# Mutating a minibinder against a bacterial TIR domain

The starting design was a 66-residue minibinder whose first strand paired with a strand of its target, a bacterial TIR domain-containing protein. Every structure and binding outcome here came from computation rather than experiment.

Target sequence: MPVFISYRAKDREIALKIARKFREYSIEFYLDVIDEESINSTSNITEIITKNIKRCTHLIAIISPNTKGSWWVPFEIGEANIINRRICSFAYNTNGYSLTKSNMYLYKSFLPEYLHKWPILLNEKDVDNFILRYNQDNRNNVLLDSINGDSNRFGTLTKEGADDFHNKLKAML

Starting binder: EPEPVVYFQIHYNPSTGKSEYTYGLDDDQQVSNVEIDPDLPDVLKKDGKWYELTPDNRLVEIDPPQ

Folding the sequences together gives this model.
Amino acid sequence: MPVFISYRAKDREIALKIARKFREYSIEFYLDVIDEESINSTSNITEIITKNIKRCTHLIAIISPNTKGSWWVPFEIGEANIINRRICSFAYNTNGYSLTKSNMYLYKSFLPEYLHKWPILLNEKDVDNFILRYNQDNRNNVLLDSINGDSNRFGTLTKEGADDFHNKLKAML
Amino acid sequence: EPEPVVYFQIHYNPSTGKSEYTYGLDDDQQVSNVEIDPDLPDVLKKDGKWYELTPDNRLVEIDPPQ
């Protein structure tokens, strides 16, 4: 069950910490970044992103003040949503004021309202709870189907299955 | 002057226990298997030379890490 990790280059330290924890738990991941300031390039970037998101069952978006003005982080989230991938955010503040469950709704400038549809991870304990939910689904083969191929291709994941994951993970946070 | 990297990916494969690096300026992709040191962010090897990926997505040639 590969995880797509979406981040802005300035958030790399946090993205690498999450990736190291996934490595400790033998979780396959794709850690992708686009330099949006250097892009004058062709449609090839869109095709690469789409292909890599299709390989994954989960997407984690790293969200911070550095995400402001990103075109590609919201694009990646939108693609994952429409193909029923499991979506969550890891959100943190860069200015020394920590995000909490009680205050995160105040930080709309970099944590837009629509991200609250999906689980929001605020700390390492919340990442551990993501891994627990992930492992429960993996052990129960929730994302694997023994039918003749279509459900096992990740391209046929259901909205109901994604909604179930989102609700269960939110209850654990 | 360091060239900007348009796209960068690390793919961790649990079956091999290794990470693969892919990067491009446009359509150019290269893969290097390098042991990741938690204290050395984004160090990679290409054509016998060592590079560090800067926070602004540029490859800078470095001396071989220890």
């Amino acid at each position: 069950m590969p995880v797509f990790i979406s981040y802005r280059a300035k958030d790399r330290e946090i993205a690498l910490k999450i990736a190291r924890k996934f490595r400790e738990y033998s979780i396959e991941f794709y850690l992708d970044v686009i330099d949006e300031e250097s892009i004058n390039s062709t449609s090839n970037i869109t095709e690469i992103i789409t292909k890599n998101i299709k390989r994954c069952t989960h997407l984690i978006a790293i969200i911070s003040p550095n995400t402001k003005g990103s075109w590609w982080v919201p694009f990646e989230i939108g693609e994952a949503n429409i193909i029923n991938r499991r979506i969550c955010s890891f959100a943190y503040n860069t200015n020394g004021y920590s995000l909490t469950k009680s205050n995160m709704y105040l930080y709309k400038s970099f944590l837009p309202e629509y991200l609250h549809k999906w689980p929001i991870l605020l700390n390492e304990k919340d990442v551990d709870n993501f891994i627990l939910r992930y492992n429960q689904d993996n052990r129960n083969n929730v994302l694997l189907d023994s039918i003749n191929g279509d459900s096992n291709r990740f391209g046929t994941l259901t909205k109901e299955g994604a909604d179930d994951f989102h609700n269960k993970l939110k209850a654990m946070l | 002057e360091p060239e900007p990297v348009v796209y960068f990916q690390i793919h961790y494969n649990p079956s091999t226990g290794k990470s693969e690096y892919t990067y491009g300026l446009d359509d150019d992709q290269q893969v290097s298997n390098v042991e990741i040191d938690p204290d050395l962010p984004d160090v990679l090897k290409k054509d016998g030379k060592w590079y560090e990926l800067t926070p602004d997505n540029r490859l800078v040639e470095i001396d071989p890490p220890q």

Binder residues Val6, Phe8, Ile10 and Tyr12 made backbone hydrogen bonds with target Asp35, Val33, Leu31 and Phe29, respectively. Beside this pairing, binder Tyr7 hydrogen-bonded to target Asp32 and Asn52, and binder Asp42 formed a salt bridge with target Arg12.

## Design 1: V6H and G24M

According to the prediction, the V6H/G24M variant bound better than the starting design, and it became the current lead. His6 kept the backbone pairing and added hydrogen bonding to target Ser38, which a valine side chain cannot supply. On the binder's second strand, Met24 reached target Ile45, where glycine had made no lasting contact. Either mutation could have supplied the gain.

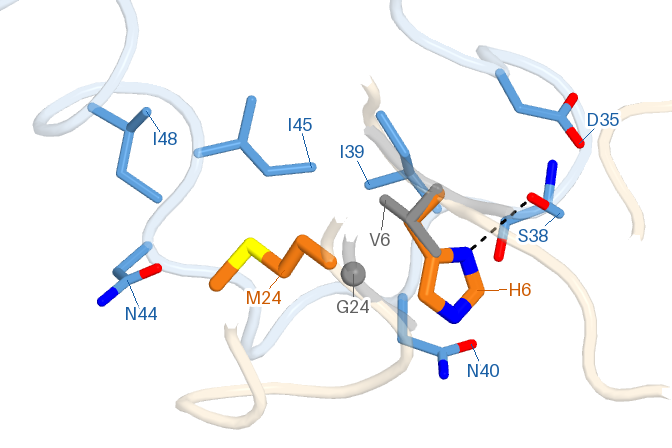
V6H and G24M, with old side chains gray, new ones orange and target residues, including Ser38 and Ile45, blue. Dashes in these pictures mark polar contacts in a single prediction; the text goes by what most predictions agree on, which may be fewer bonds.

## Design 2: I10L, E20T and Q29G

With I10L, E20T and Q29G, the modelled binder appeared to bind more tightly, and all three were carried forward. Leu10 retained isoleucine's contact with target Leu31 and also met Phe29, suggesting a better hydrophobic fit. In a binder loop, Gly29 gained a backbone hydrogen bond to target Asn44, while binder position 20 stayed out of contact. Their contributions were not separated.

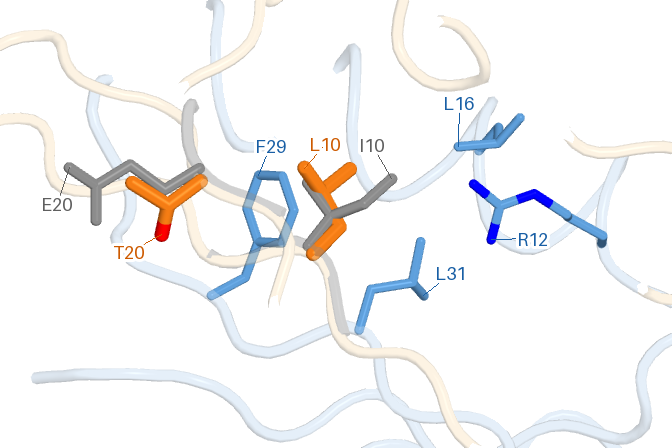
I10L and E20T, with target Leu16, Phe29 and Leu31.

## Design 3: G29S and P38W

With G29S and P38W made, binding was expected to be comparable, so the current lead stood. Binder Pro38 had rested on target Arg23, and the larger tryptophan also covered Ala19, Arg20 and Phe29. However, binder Ser29 lost the bond to target Asn44, so gains and losses may have cancelled.

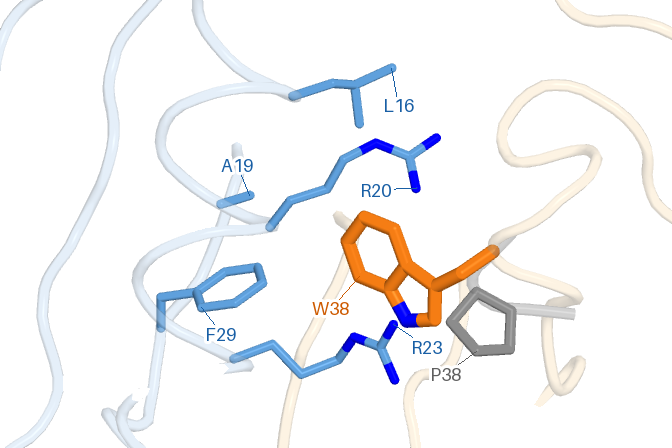
P38W near target Ala19, Arg20 and Arg23, with the old binder laid onto the new pose.

## Design 4: F8S

The next mutation was F8S, and its predicted effect was a tighter hold, making this the current lead. Ser8 kept the backbone bond to target Val33 but gave up the ring's contacts with Val33 and Arg12. Elsewhere, binder Tyr7 gained contact with target Ile49. Removing bulk may have let the strand settle more favorably.

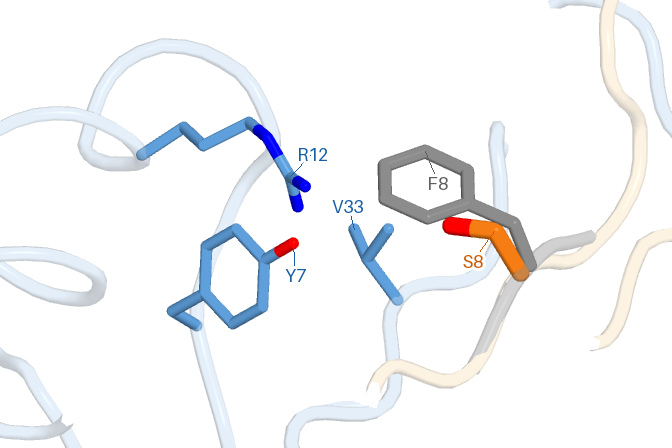
F8S, with target Tyr7, Arg12 and Val33.

## Design 5: L10Y and D42E

Computed binding strength for the L10Y/D42E variant was far lower than for the current lead. Tyr10 kept leucine's partners and added a hydrogen bond to target Arg23, and Glu42 preserved the salt bridge. Yet binder Tyr7 and Tyr12 lost touch with target Ile49 and Ser26, respectively. The larger side chains may have disturbed the neighboring fit.

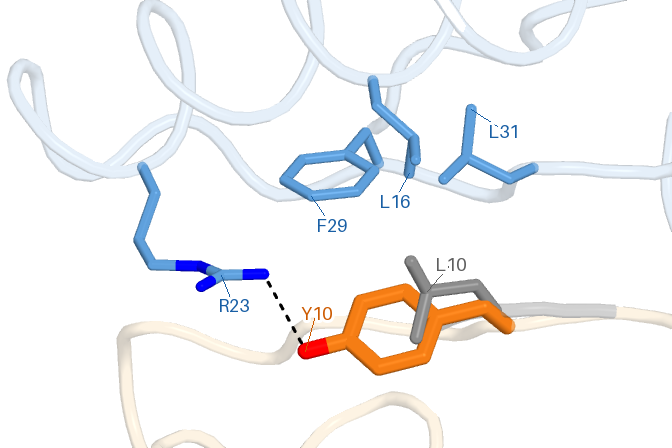
L10Y, with target Arg23, Phe29 and Leu31.

## Design 6: L10M

The L10M variant was predicted to bind worse than the current lead. Methionine still touched target Phe29 and Leu31, although binder Leu53 lost contact with target Arg12. Leucine's compact, branched shape perhaps suited this patch better than a long, flexible chain.

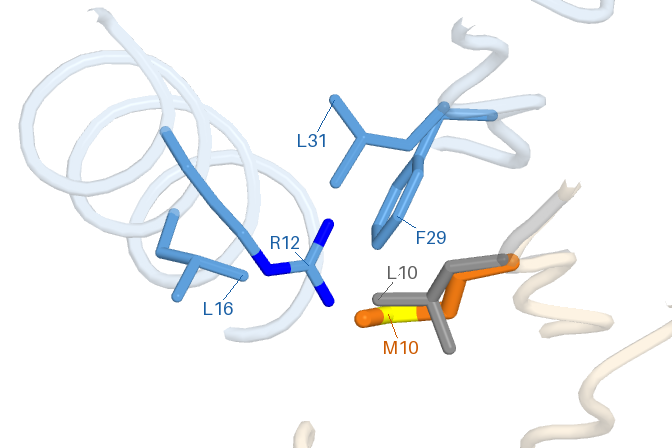
L10M, with target Arg12, Phe29 and Leu31.

## Design 7: V31L and N33T

With V31L and N33T, the binder appeared in the model to bind more tightly, and both mutations were kept. Loop residue Leu31 reached Ile48 on a target helix, which the shorter valine had not steadily touched. Binder position 33 made no lasting contact before or after. The added hydrophobic contact was the likelier cause, though it was not tested alone.

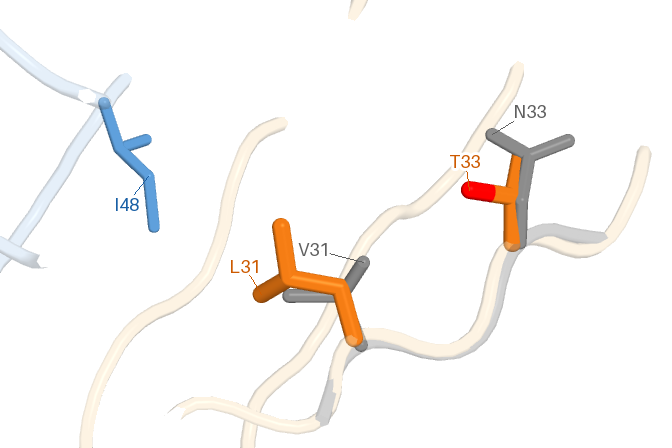
V31L and N33T, with target Ile48.

## Design 8: D42L

Once D42L was made, binding was expected to be poorer than for the current lead. Leucine could not replace aspartate's salt bridge to target Arg12 and found no other partner. Neighboring binder Pro41 also lost contact with target Leu16. This loop position seemed to need a polar group.

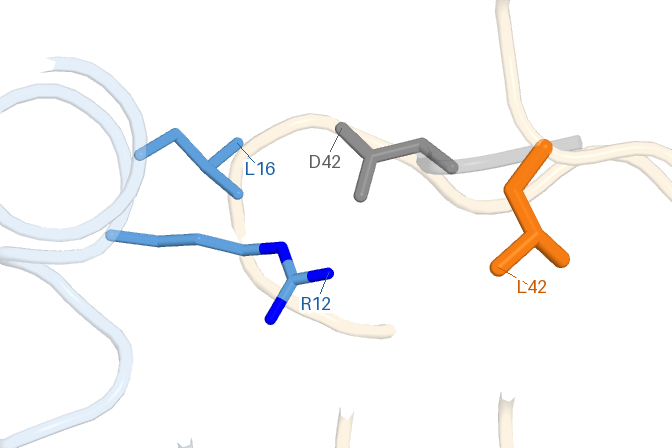
D42L, with target Arg12 and Leu16.

## Design 9: Y21F and K46H

The mutations Y21F and K46H left the predicted hold neither tighter nor looser, and they were not kept. Binder position 21 only grazed target Arg12, with or without its hydroxyl, and position 46, on the binder's fourth strand, remained out of contact.

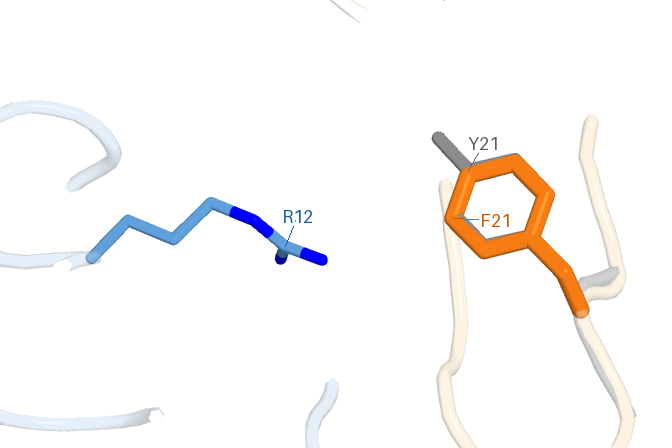
Y21F, with target Arg12.

## Design 10: P4R and N57G

Modelled binding strength for the P4R/N57G variant seemed higher, and it became the current lead. Binder Pro4 had merely brushed target Ser38, whereas Arg4 lay against it and formed a salt bridge with Asp35. Gly57 gave up only marginal contacts. Binder Leu25 and Asp26 also gained hydrogen bonds to target Asn40 and Ser38, respectively, while binder His6 shifted its contacts. Charge pairing plausibly helped, though neither mutation was isolated.

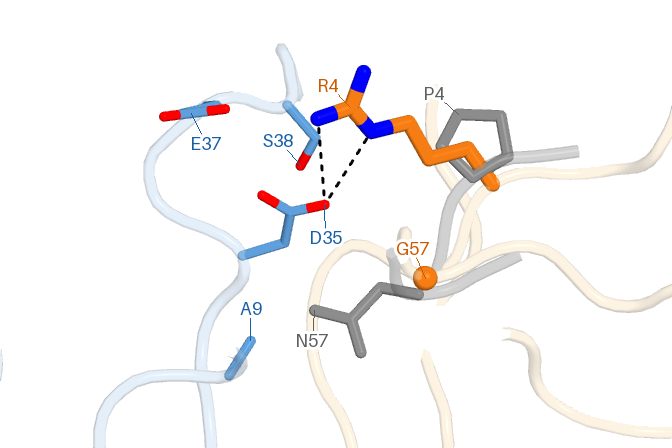
P4R and N57G, with target Ala9, Asp35 and Ser38.

## Design 11: S8I

According to the prediction, the S8I variant bound worse than the current lead. The backbone bond to target Val33 survived, but binder Arg4, His6 and Tyr7 lost contact with target Ser38, Asn40 and Ile49, respectively. Like the earlier phenylalanine, isoleucine may have been too bulky here.

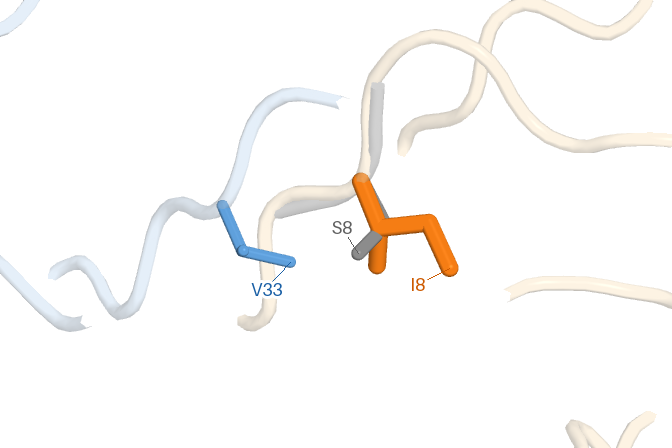
S8I, with target Val33.

## Design 12: D26F and P38D

With D26F and P38D, the binder was predicted to bind far less tightly than the current lead. Phe26 lost aspartate's hydrogen bond to target Ser38 and made no steady contact in return. Asp38, despite its complementary charge, scarcely reached target Arg23, where proline had rested. Either loss could have mattered.

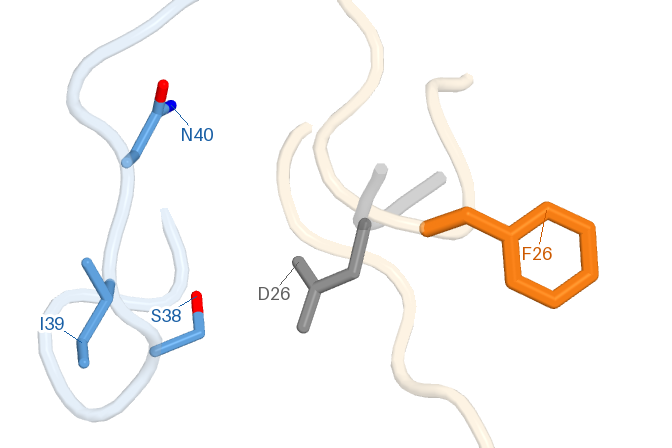
D26F, with target Ser38, Ile39 and Asn40.

## Design 13: H6A and P38E

With H6A and P38E in place, binding was expected to be poorer than for the current lead. Ala6 kept the backbone pairing but lost histidine's contacts with target Ser38, Asn40 and Ile45. Glu38 formed a salt bridge with target Arg23, but binder Asp39 lost its own, so the new pair may have brought little net benefit.

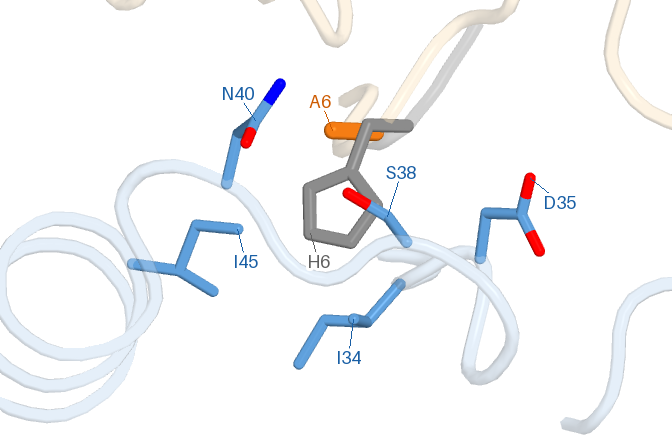
H6A, with target Asp35, Ser38, Asn40 and Ile45.

## Design 14: D42S

The mutation was D42S, and the computed hold was about the same, so the current lead kept its aspartate. Serine replaced the salt bridge with a hydrogen bond to target Arg12, which also bonded to the backbone of binder Pro41. Set beside D42L, this suggested that hydrogen bonding could stand in for charge.

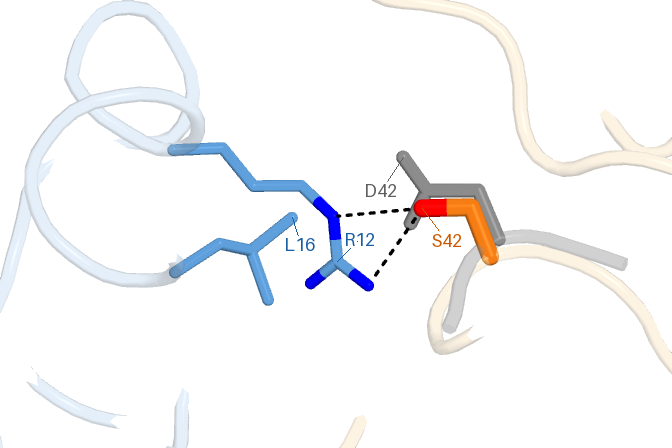
D42S, with target Arg12 and Leu16.

## Design 15: Y7W and L10K

Predicted binding strength for the Y7W/L10K variant was lower than for the current lead. Trp7 kept the hydrogen bond to target Asp32 and reached Ile34, but lost Asn52 and Ile49. Lys10 lost contact with target Phe29 and brought a charge to a hydrophobic patch. Either mutation could have been responsible.

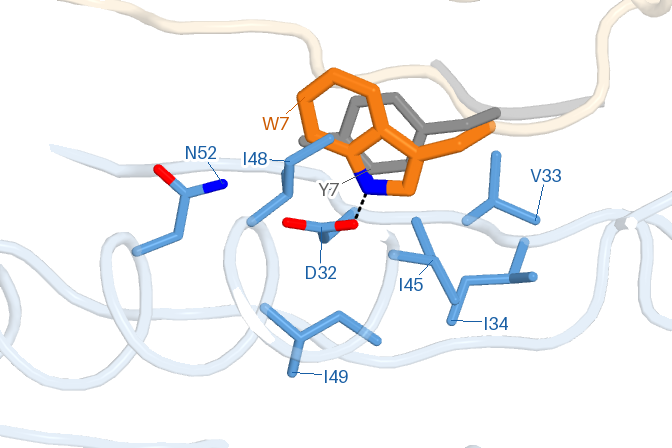
Y7W, with target Asp32, Ile34, Ile49 and Asn52.

## Design 16: R4V, Y12F and D42L

According to the prediction, the R4V/Y12F/D42L variant bound far worse than the current lead. Val4 and Leu42 lost the salt bridges to target Asp35 and Arg12, respectively. Phe12 kept tyrosine's contacts with target Arg23, Ser26, Ile27 and Phe29, so the lost charge pairs were the more plausible cause.

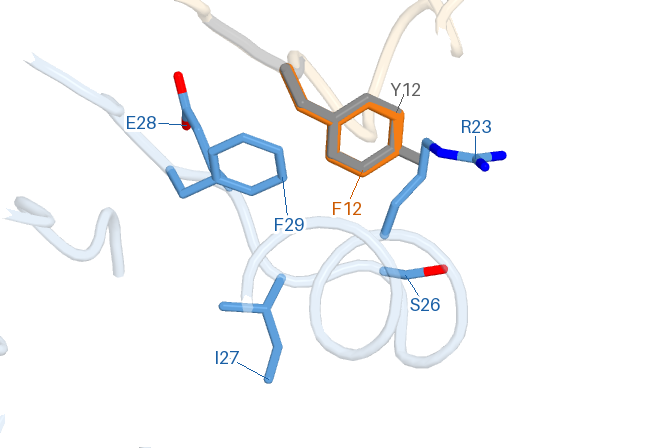
Y12F, with target Arg23, Ser26, Ile27 and Phe29.

## The final design and the target's preferences

Design 10 was the best overall, carrying P4R, V6H, F8S, I10L, E20T, G24M, Q29G, V31L, N33T and N57G. It was predicted to bind far better than the starting design, and its interface was modelled with confidence.

Final binder: EPERVHYSQLHYNPSTGKSTYTYMLDDDGQLSTVEIDPDLPDVLKKDGKWYELTPDGRLVEIDPPQ

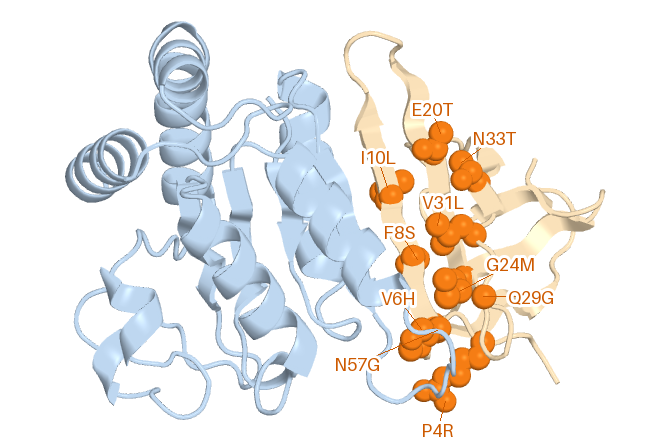
The final complex, with the target pale blue, the binder pale orange and side chains that differ from the start as orange spheres.

The predictions favored a binder that paired positions 6, 8, 10 and 12 with the target backbone from Phe29 to Asp35. Along that binder strand, single mutations supported a small serine at 8 and leucine at 10. Combined mutations suggested, less firmly, a hydrogen-bonding histidine at 6 and tyrosine at 7, while position 12 was aromatic throughout.

Around the strand, the favored binder placed hydrophobic Met24 and Leu31 against target Ile45 and Ile48. It also offered polar partners: arginine at 4 for target Asp35, aspartate at 26 for target Ser38, and aspartate or serine at 42 for target Arg12. The predictions argued against bulky hydrophobic residues at binder position 8, longer side chains at 10, and hydrophobic replacements for those polar partners.